Fitting a nanobody to a PqqD family protein

Target, a PqqD family protein (or one domain of it) from a Bdellovibrionales bacterium: MWKQHKDVVTQENKEGAFLLHMQTGVYFGLDEVGKIIWSQLKNSCNTKDIYEFIASSYNIPIHQAKSDTLEFIQHLQENELIVEEL

Starting binder, a nanobody: QVQLQESGGGLVQAGDSLRLSCAASGRTFSDLVMGWFRQAPGKEREFVAASGLPTFYADSVKGRFTISRNNAKNTVYLQMNSLKPEDTAVYYCVAQEFILLPFGTSFSPFRYWGQGTQVTVSS

Predicted complex (target, then binder):
Amino acid sequence: MWKQHKDVVTQENKEGAFLLHMQTGVYFGLDEVGKIIWSQLKNSCNTKDIYEFIASSYNIPIHQAKSDTLEFIQHLQENELIVEEL
Amino acid sequence: QVQLQESGGGLVQAGDSLRLSCAASGRTFSDLVMGWFRQAPGKEREFVAASGLPTFYADSVKGRFTISRNNAKNTVYLQMNSLKPEDTAVYYCVAQEFILLPFGTSFSPFRYWGQGTQVTVSS
Repeated sequence: MWKQHKDVVTQENKEGAFLLHMQTGVYFGLDEVGKIIWSQLKNSCNTKDIYEFIASSYNIPIHQAKSDTLEFIQHLQENELIVEEL
Repeated sequence: QVQLQESGGGLVQAGDSLRLSCAASGRTFSDLVMGWFRQAPGKEREFVAASGLPTFYADSVKGRFTISRNNAKNTVYLQMNSLKPEDTAVYYCVAQEFILLPFGTSFSPFRYWGQGTQVTVSS
């Protein structure tokens, strides 16, 4: 289960969102789909629910949605933008 | 590789304004997110402002400080208005490179830091 890190601030617009980690200074830009995923991470969310949602919502093959989502989640974790909740 | 040089620090009185500059060299400036951190004596470094696609400000400086950039000069600026004794710190210029990812753009964890410029605000 993944959740937004408490020290990340977000600025949204109609096209996407931008994130800043207030402690590390990491700056992350999101497109519209990334913004939607990010909003789901306000509450704990597992990776499978995310990529199943993406595949269904955007009519994308499930293996492509999974691959893209795993890469996206990995980069968020590596940059401390999300934390794992048990 | 990116090199950053800050300038414009100094001693001012509370309520005064000061403008910091940071010149970047080495890599293409337009591919960088530029920003400022500060460190007061005995404290940890804290975020001040970042200039990328949107700007971000720390709550403690919002409405008083303005970050801007001039890509032709490879320079980022921090306009500091209504300065307070609490703003006393060494101010560091910071830069990050862009990378491309699914669902968005991420910035490299490699950050470039300047040497710092002292700002002192007396009561």

The site spans target strands carrying Phe18, Tyr27 and Phe28, nearby loops, and helices carrying Ile37, Phe72 and His75. Residues are numbered sequentially along each chain, not by an antibody scheme. Every structure and change in binding here is computed rather than measured. Each mutant is compared with the parent sequence, the best design so far.

Does Pro102Glu + Phe103Tyr + Ser106His give the binder better predicted affinity? All three positions lie in CDR3, and their contacts are unknown because the starting binder has no reliable pose.

Result: No, poorer predicted affinity. The mutant also lacks a reliable pose, so contacts cannot explain the loss.

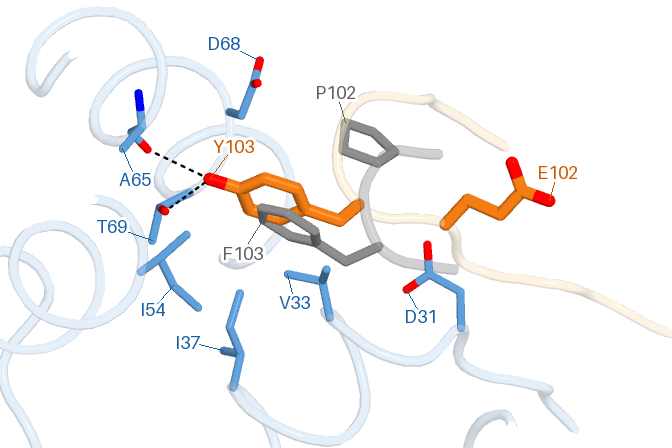
Phe103Tyr and Pro102Glu, with old side chains gray, new ones orange, and target residues including Asp31, Val33 and Asp68 blue. The close-ups each come from a single predicted structure, whose polar contacts are dashed; the description keeps to bonds found in a majority of the models.

Does Leu53Phe + Pro54Val + Ser106Ile impair modelled binding? The first two positions are in CDR2 and the third in CDR3, again without known contacts.

Result: No, it improves predicted binding, and this becomes the parent sequence. A credible pose appears: Phe53 and Val54 both rest on target Phe18 and hydrogen-bond through their backbones to target Tyr27. Val54 also meets target Gln11, and Ile106 lies against target Phe28. Covering aromatic rings with nonpolar side chains probably helps, though no substitution can be credited alone.

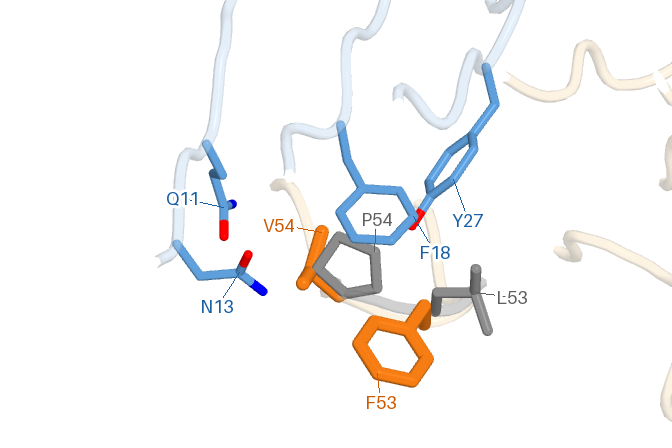
Pro54Val and Leu53Phe with target Gln11, Asn13, Phe18 and Tyr27.

Is the target predicted to be bound less tightly after Thr55Lys + Phe103Asn + Ile106Leu? The backbone of CDR2 Thr55 hydrogen-bonds to target Gln11, and Ile106 touches target Phe28. Phe103 sits among target Val33, Ile37, Asp68 and Phe72, bonding backbone to backbone with target Asp31.

Result: Yes, less tightly, by prediction. The pose becomes uncertain. Small, polar asparagine is probably a poor replacement for a ring in that largely nonpolar pocket.

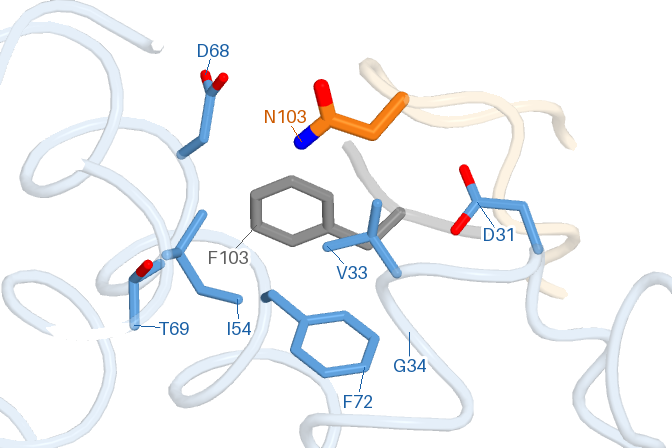
Phe103Asn laid onto the parent's pose, with target Asp31, Val33, Asp68 and Phe72.

With Val33Phe + Phe103Trp + Ile106Met, would the binder be expected to hold on more firmly? The binder's own Val33, in CDR1, touches target Tyr27, while Phe103 fills the helical pocket and Ile106 meets target Phe28.

Result: No, less firmly in the model. No dependable pose remains. The larger side chains at binder positions 33 and 103 may crowd the interface.

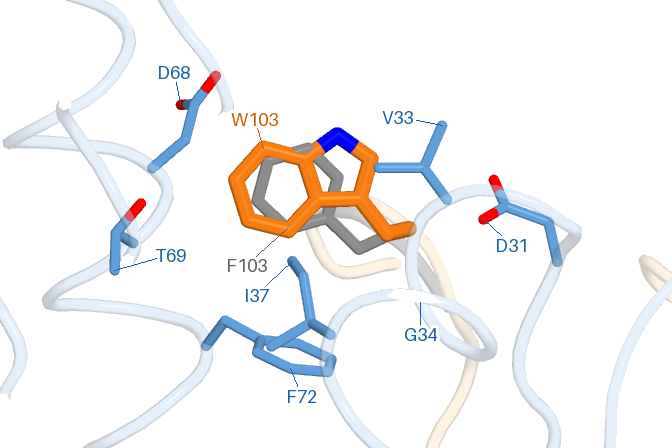
Phe103Trp with target Val33, Ile37, Asp68 and Phe72.

Does Phe56Ser + Gln96Phe + Phe103Trp give better computed affinity than the parent sequence has? CDR2 Phe56 contacts target Val9, Gln11, Phe18, Leu19, Leu20 and Tyr27. CDR3 Gln96 grazes target Gly25, Val26 and Tyr27, and Phe103 occupies its pocket.

Result: No, far poorer predicted affinity. The binder cannot be placed with confidence. Serine is probably too small and polar for the broad patch under Phe56, though the other substitutions may contribute.

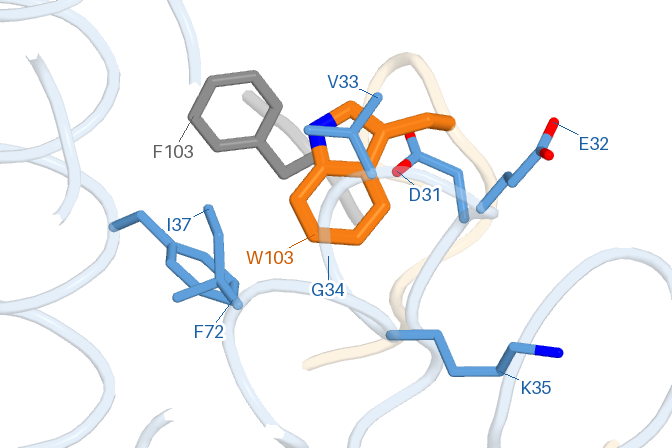
Phe103Trp laid onto the parent's pose, with target Asp31, Val33, Ile37 and Phe72.

Does Leu101Glu + Gly104Arg + Ile106Thr, all in CDR3, impair modelled binding? Leu101 lies against target Phe28 and His75, Gly104 skims target Gly29, Leu30 and Asp31, and Ile106 touches target Phe28.

Result: Yes, predicted binding is greatly impaired. There is no trustworthy pose. Two nonpolar partners of target Phe28 turn polar, a likely cost, and arginine may not fit where glycine does.

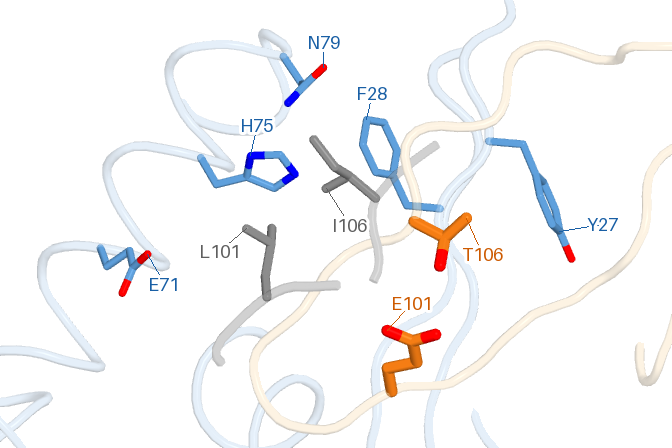
Ile106Thr and Leu101Glu with target Phe28, Glu71, His75 and Asn79.

Is the target expected to be bound less tightly after Gly52Leu + Phe103Ile + Arg111Thr? CDR2 Gly52 brushes target Tyr27, and Phe103 sits in the pocket. CDR3 Arg111 hydrogen-bonds to the backbone of target Thr24 and touches target Gly25.

Result: Yes, far less tightly in the prediction. The pose is again uncertain. Isoleucine is nonpolar but may lack the shape the pocket needs; losing the arginine's hydrogen bond could also matter.

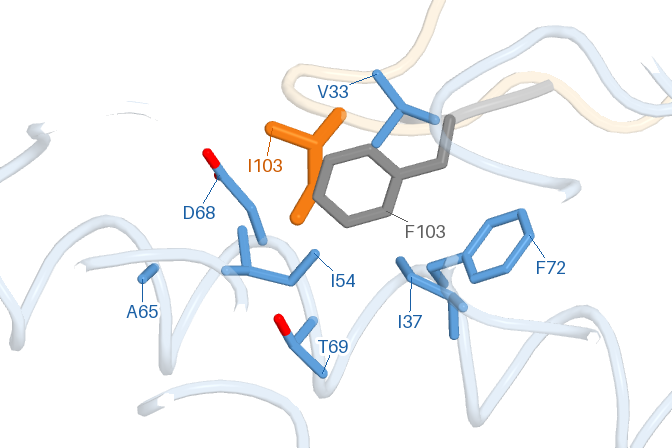
Phe103Ile with target Val33, Ile37, Asp68 and Phe72.

Would Leu101Val + Ile106Leu + Phe107Trp make the modelled binder hold on more firmly? Leu101 and Ile106 share target Phe28, with Leu101 also on target His75. CDR3 Phe107 lies against target Tyr27 and pairs with its backbone.

Result: Yes, far more firmly by prediction, and all three substitutions enter the parent sequence. Val101 and Trp107 keep their predecessors' contacts, while Leu106 reaches target His75 and Asn79 as well as Phe28. That reach and tryptophan's broader ring may improve the fit. Ile106Leu also appears in an earlier losing mutant, so it guarantees no gain.

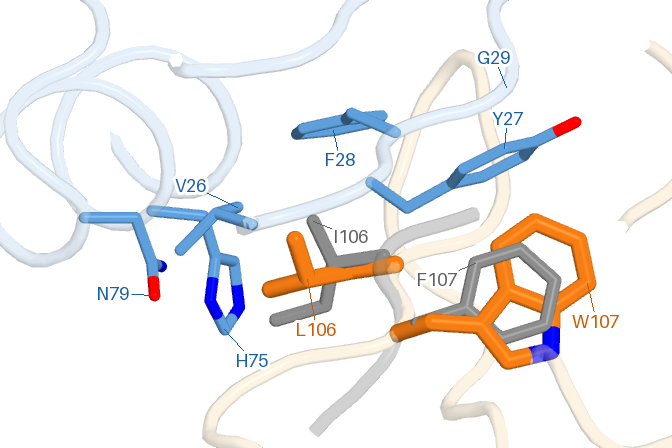
Ile106Leu and Phe107Trp with target Tyr27, Phe28, His75 and Asn79.

Does Gly52Arg + Phe98Tyr + Leu100Arg give better predicted affinity? Gly52 lightly touches target Tyr27, while CDR3 Phe98 and Leu100 make no lasting target contact.

Result: No, poorer computed affinity. None of the new residues engages the target consistently, and the contacts do not explain the decline.

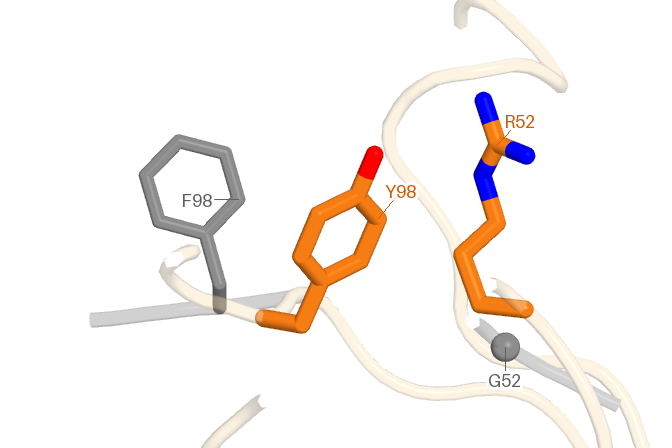
Gly52Arg and Phe98Tyr, with the parent laid onto the mutant's pose and no target residue near enough to draw.

Does Val33Glu + Val101Trp + Ser108Tyr impair predicted binding? Binder Val33 touches target Tyr27, and Val101 touches target Phe28 and His75. CDR3 Ser108 rests on target Val26 and hydrogen-bonds to target Asn79.

Result: Yes, modelled binding is severely impaired. No reliable pose emerges. Two large rings replace compact side chains and may clash, while glutamate brings charge to a nonpolar contact.

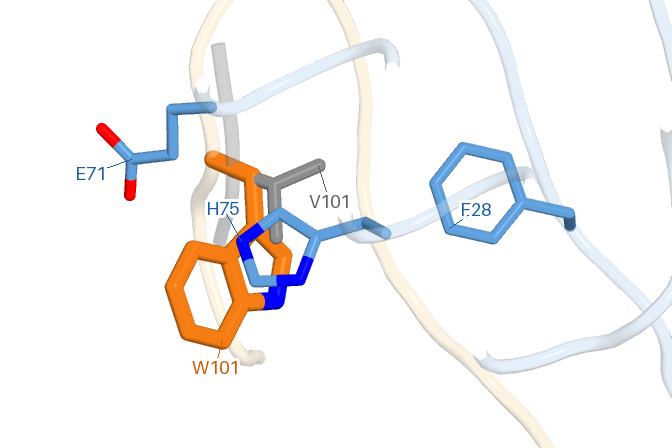
Val101Trp with target Phe28, Glu71 and His75.

Is the target predicted to be bound less tightly after Phe56Leu + Asp59Leu + Gly104Ala? Phe56 covers the strand patch, CDR2 Asp59 grazes target Met22, and Gly104 skims target Phe28 through Asp31.

Result: Yes, far less tightly in the model. Leu56 retains only target Phe18, Leu59 brushes target Gln11 and Glu12, and Ala104 presses on target Phe28, Leu30 and Phe72. The pose shifts: binder Phe37 and Phe110 meet target Tyr27, binder Val33 leaves it, and binder Phe47 leaves target Leu20. The new contacts apparently cannot make up for those lost.

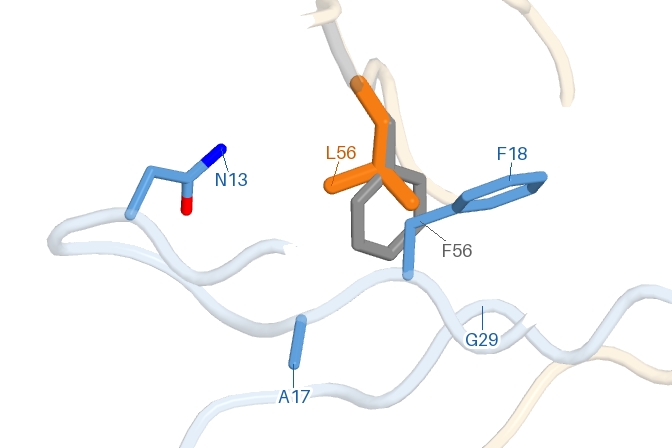
Phe56Leu, with the parent laid onto the mutant's pose, beside target Asn13, Ala17, Phe18 and Gly29.

With Val33Ala + Leu106Ser + Trp107Phe, would the binder be expected to hold on more firmly? Binder Val33 and Trp107 both touch target Tyr27, and Leu106 spans target Phe28, His75 and Asn79.

Result: No, the predicted hold is far weaker. Ala33 loses steady contact and Ser106 keeps only target Phe28, although Phe107 preserves the packing and backbone bond with target Tyr27. All three side chains shrink, probably burying less nonpolar surface.

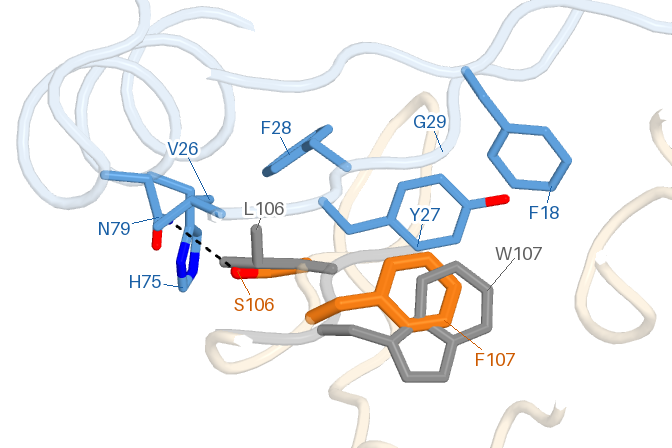
Trp107Phe and Leu106Ser with target Tyr27, Phe28, His75 and Asn79.

Does Leu32Phe + Gly52Arg + Phe110Glu give better computed affinity? CDR1 Leu32 has no persistent target contact, Gly52 brushes target Tyr27, and CDR3 Phe110 rests on target Gly25.

Result: Yes, better predicted affinity, and this becomes the parent sequence. Arg52 only grazes target Tyr27, and neither Phe32 nor Glu110 has a steady partner on the target, so the contacts leave the gain unexplained. Gly52Arg now features in both a loss and a gain.

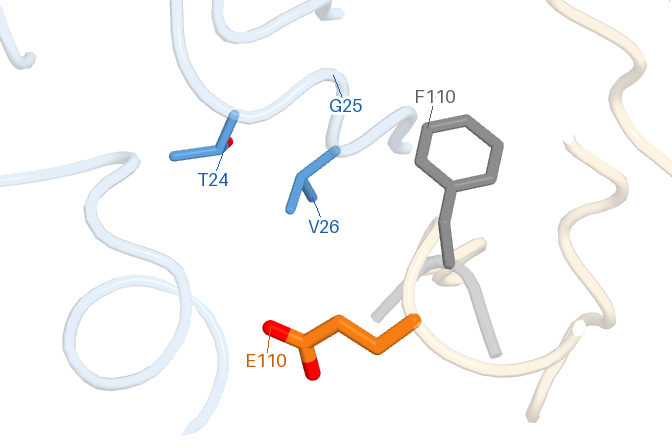
Phe110Glu with target Thr24, Gly25 and Val26.

Does Phe56Trp + Pro102Asn + Pro109Thr impair predicted binding? Phe56 covers the strand patch. In CDR3, Pro102 lies against target Asp68 and Glu71, while Pro109 has no regular target contact.

Result: Yes, computed binding is greatly impaired. Trp56 keeps most of the patch but loses target Gln11. Asn102 touches target Asp68 and hydrogen-bonds to target Glu71. Nearby, Phe53 loses target Asn13 and Glu15, and Thr55 loses its bond to target Gln11, suggesting that the larger ring displaces CDR2.

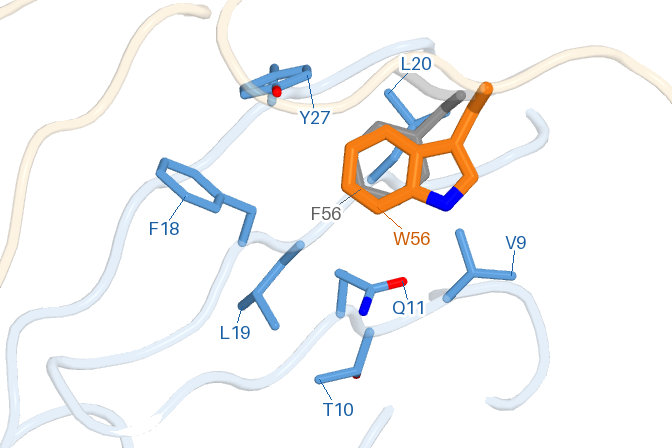
Phe56Trp with target Val9, Gln11, Phe18, Leu20 and Tyr27.

Is the target expected to be bound less tightly after Phe53Leu + Gln96Leu + Phe103Tyr? Phe53 touches target Glu15 and Phe18, its backbone bonding to target Asn13 and Tyr27. Gln96 hydrogen-bonds to the backbone of target Gly25, and Phe103 fills the pocket.

Result: Yes, far less tightly, by prediction. Tyr103 keeps the pocket contacts, but Leu53 and Leu96 disengage. The pose shifts, moving framework Phe47 from target Leu20 to target Phe18. The losses at binder positions 53 and 96 seem the likelier cause, though tyrosine is not tested alone.

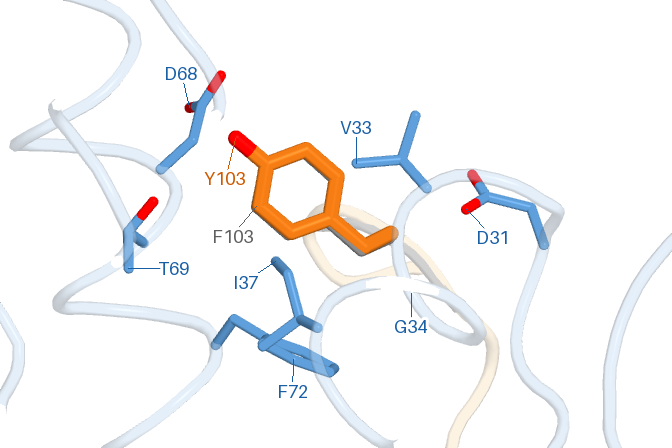
Phe103Tyr with target Asp31, Val33, Ile37, Asp68 and Phe72.

Would Val54Gln + Phe56Tyr + Gly104Asn make the modelled binder hold on more firmly? Val54 touches target Gln11, Asn13 and Phe18, Phe56 covers the strand patch, and Gly104 skims target Phe28 through Asp31.

Result: No, far less firmly in the model. The binder has no convincing placement. Each substitution adds bulk and polarity, which these positions may not accommodate.

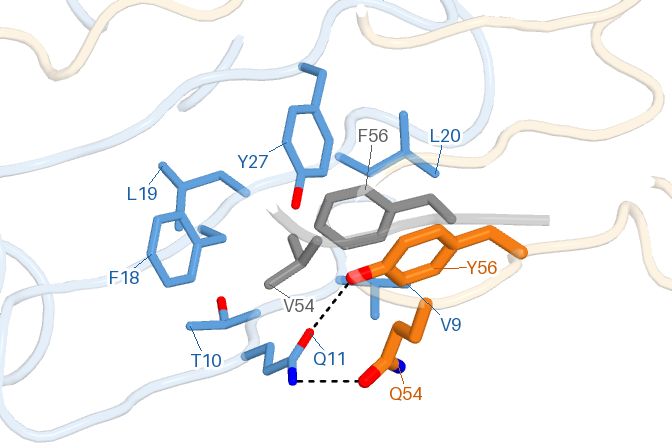
Phe56Tyr and Val54Gln with target Val9, Gln11, Phe18, Leu20 and Tyr27.

The best design overall carries Leu32Phe + Gly52Arg + Leu53Phe + Pro54Val + Leu101Val + Ser106Leu + Phe107Trp + Phe110Glu. It has a confidently modelled interface and is predicted to bind far better than the starting binder.

Final sequence: QVQLQESGGGLVQAGDSLRLSCAASGRTFSDFVMGWFRQAPGKEREFVAASRFVTFYADSVKGRFTISRNNAKNTVYLQMNSLKPEDTAVYYCVAQEFILVPFGTLWSPERYWGQGTQVTVSS

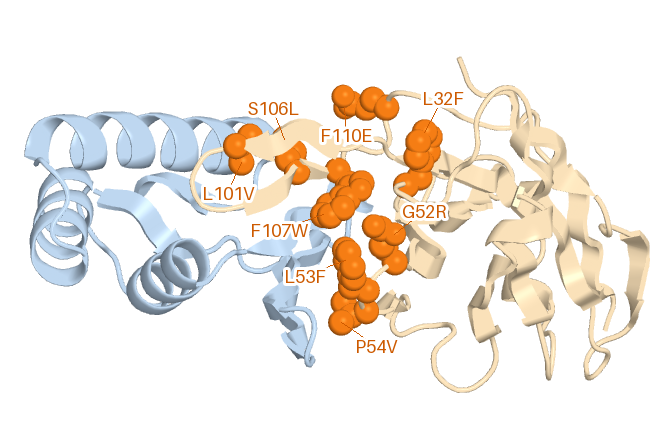
The final complex, with the target pale blue, the binder pale orange and side chains that differ from the start as orange spheres.

The predictions favor a binder that covers the target's aromatic strand residues with nonpolar side chains. In CDR2, that means Phe53 and Val54 on target Phe18, and Phe56 across the patch that includes target Val9, Leu20 and Tyr27. Binder Val33 and Trp107 also cover target Tyr27, while framework Phe47 meets target Leu20 and Met22.

In CDR3, they favor aliphatic Val101 and Leu106 around target Phe28, phenylalanine at 103 in the helical pocket, and glycine at 104, where the loop passes close to the target. Binder Phe103, Thr105 and Trp107 pair their backbones with target Asp31, Gly29 and Tyr27 respectively, and binder Gln96 adds a hydrogen bond to target Gly25.

The predictions discourage replacing binder Phe56 or Phe103, even with other aromatics, enlarging Gly104, or putting small polar residues at 106 and charge or great bulk at 33 or 101. Because every mutant changes several residues at once, these preferences are inferences from combinations.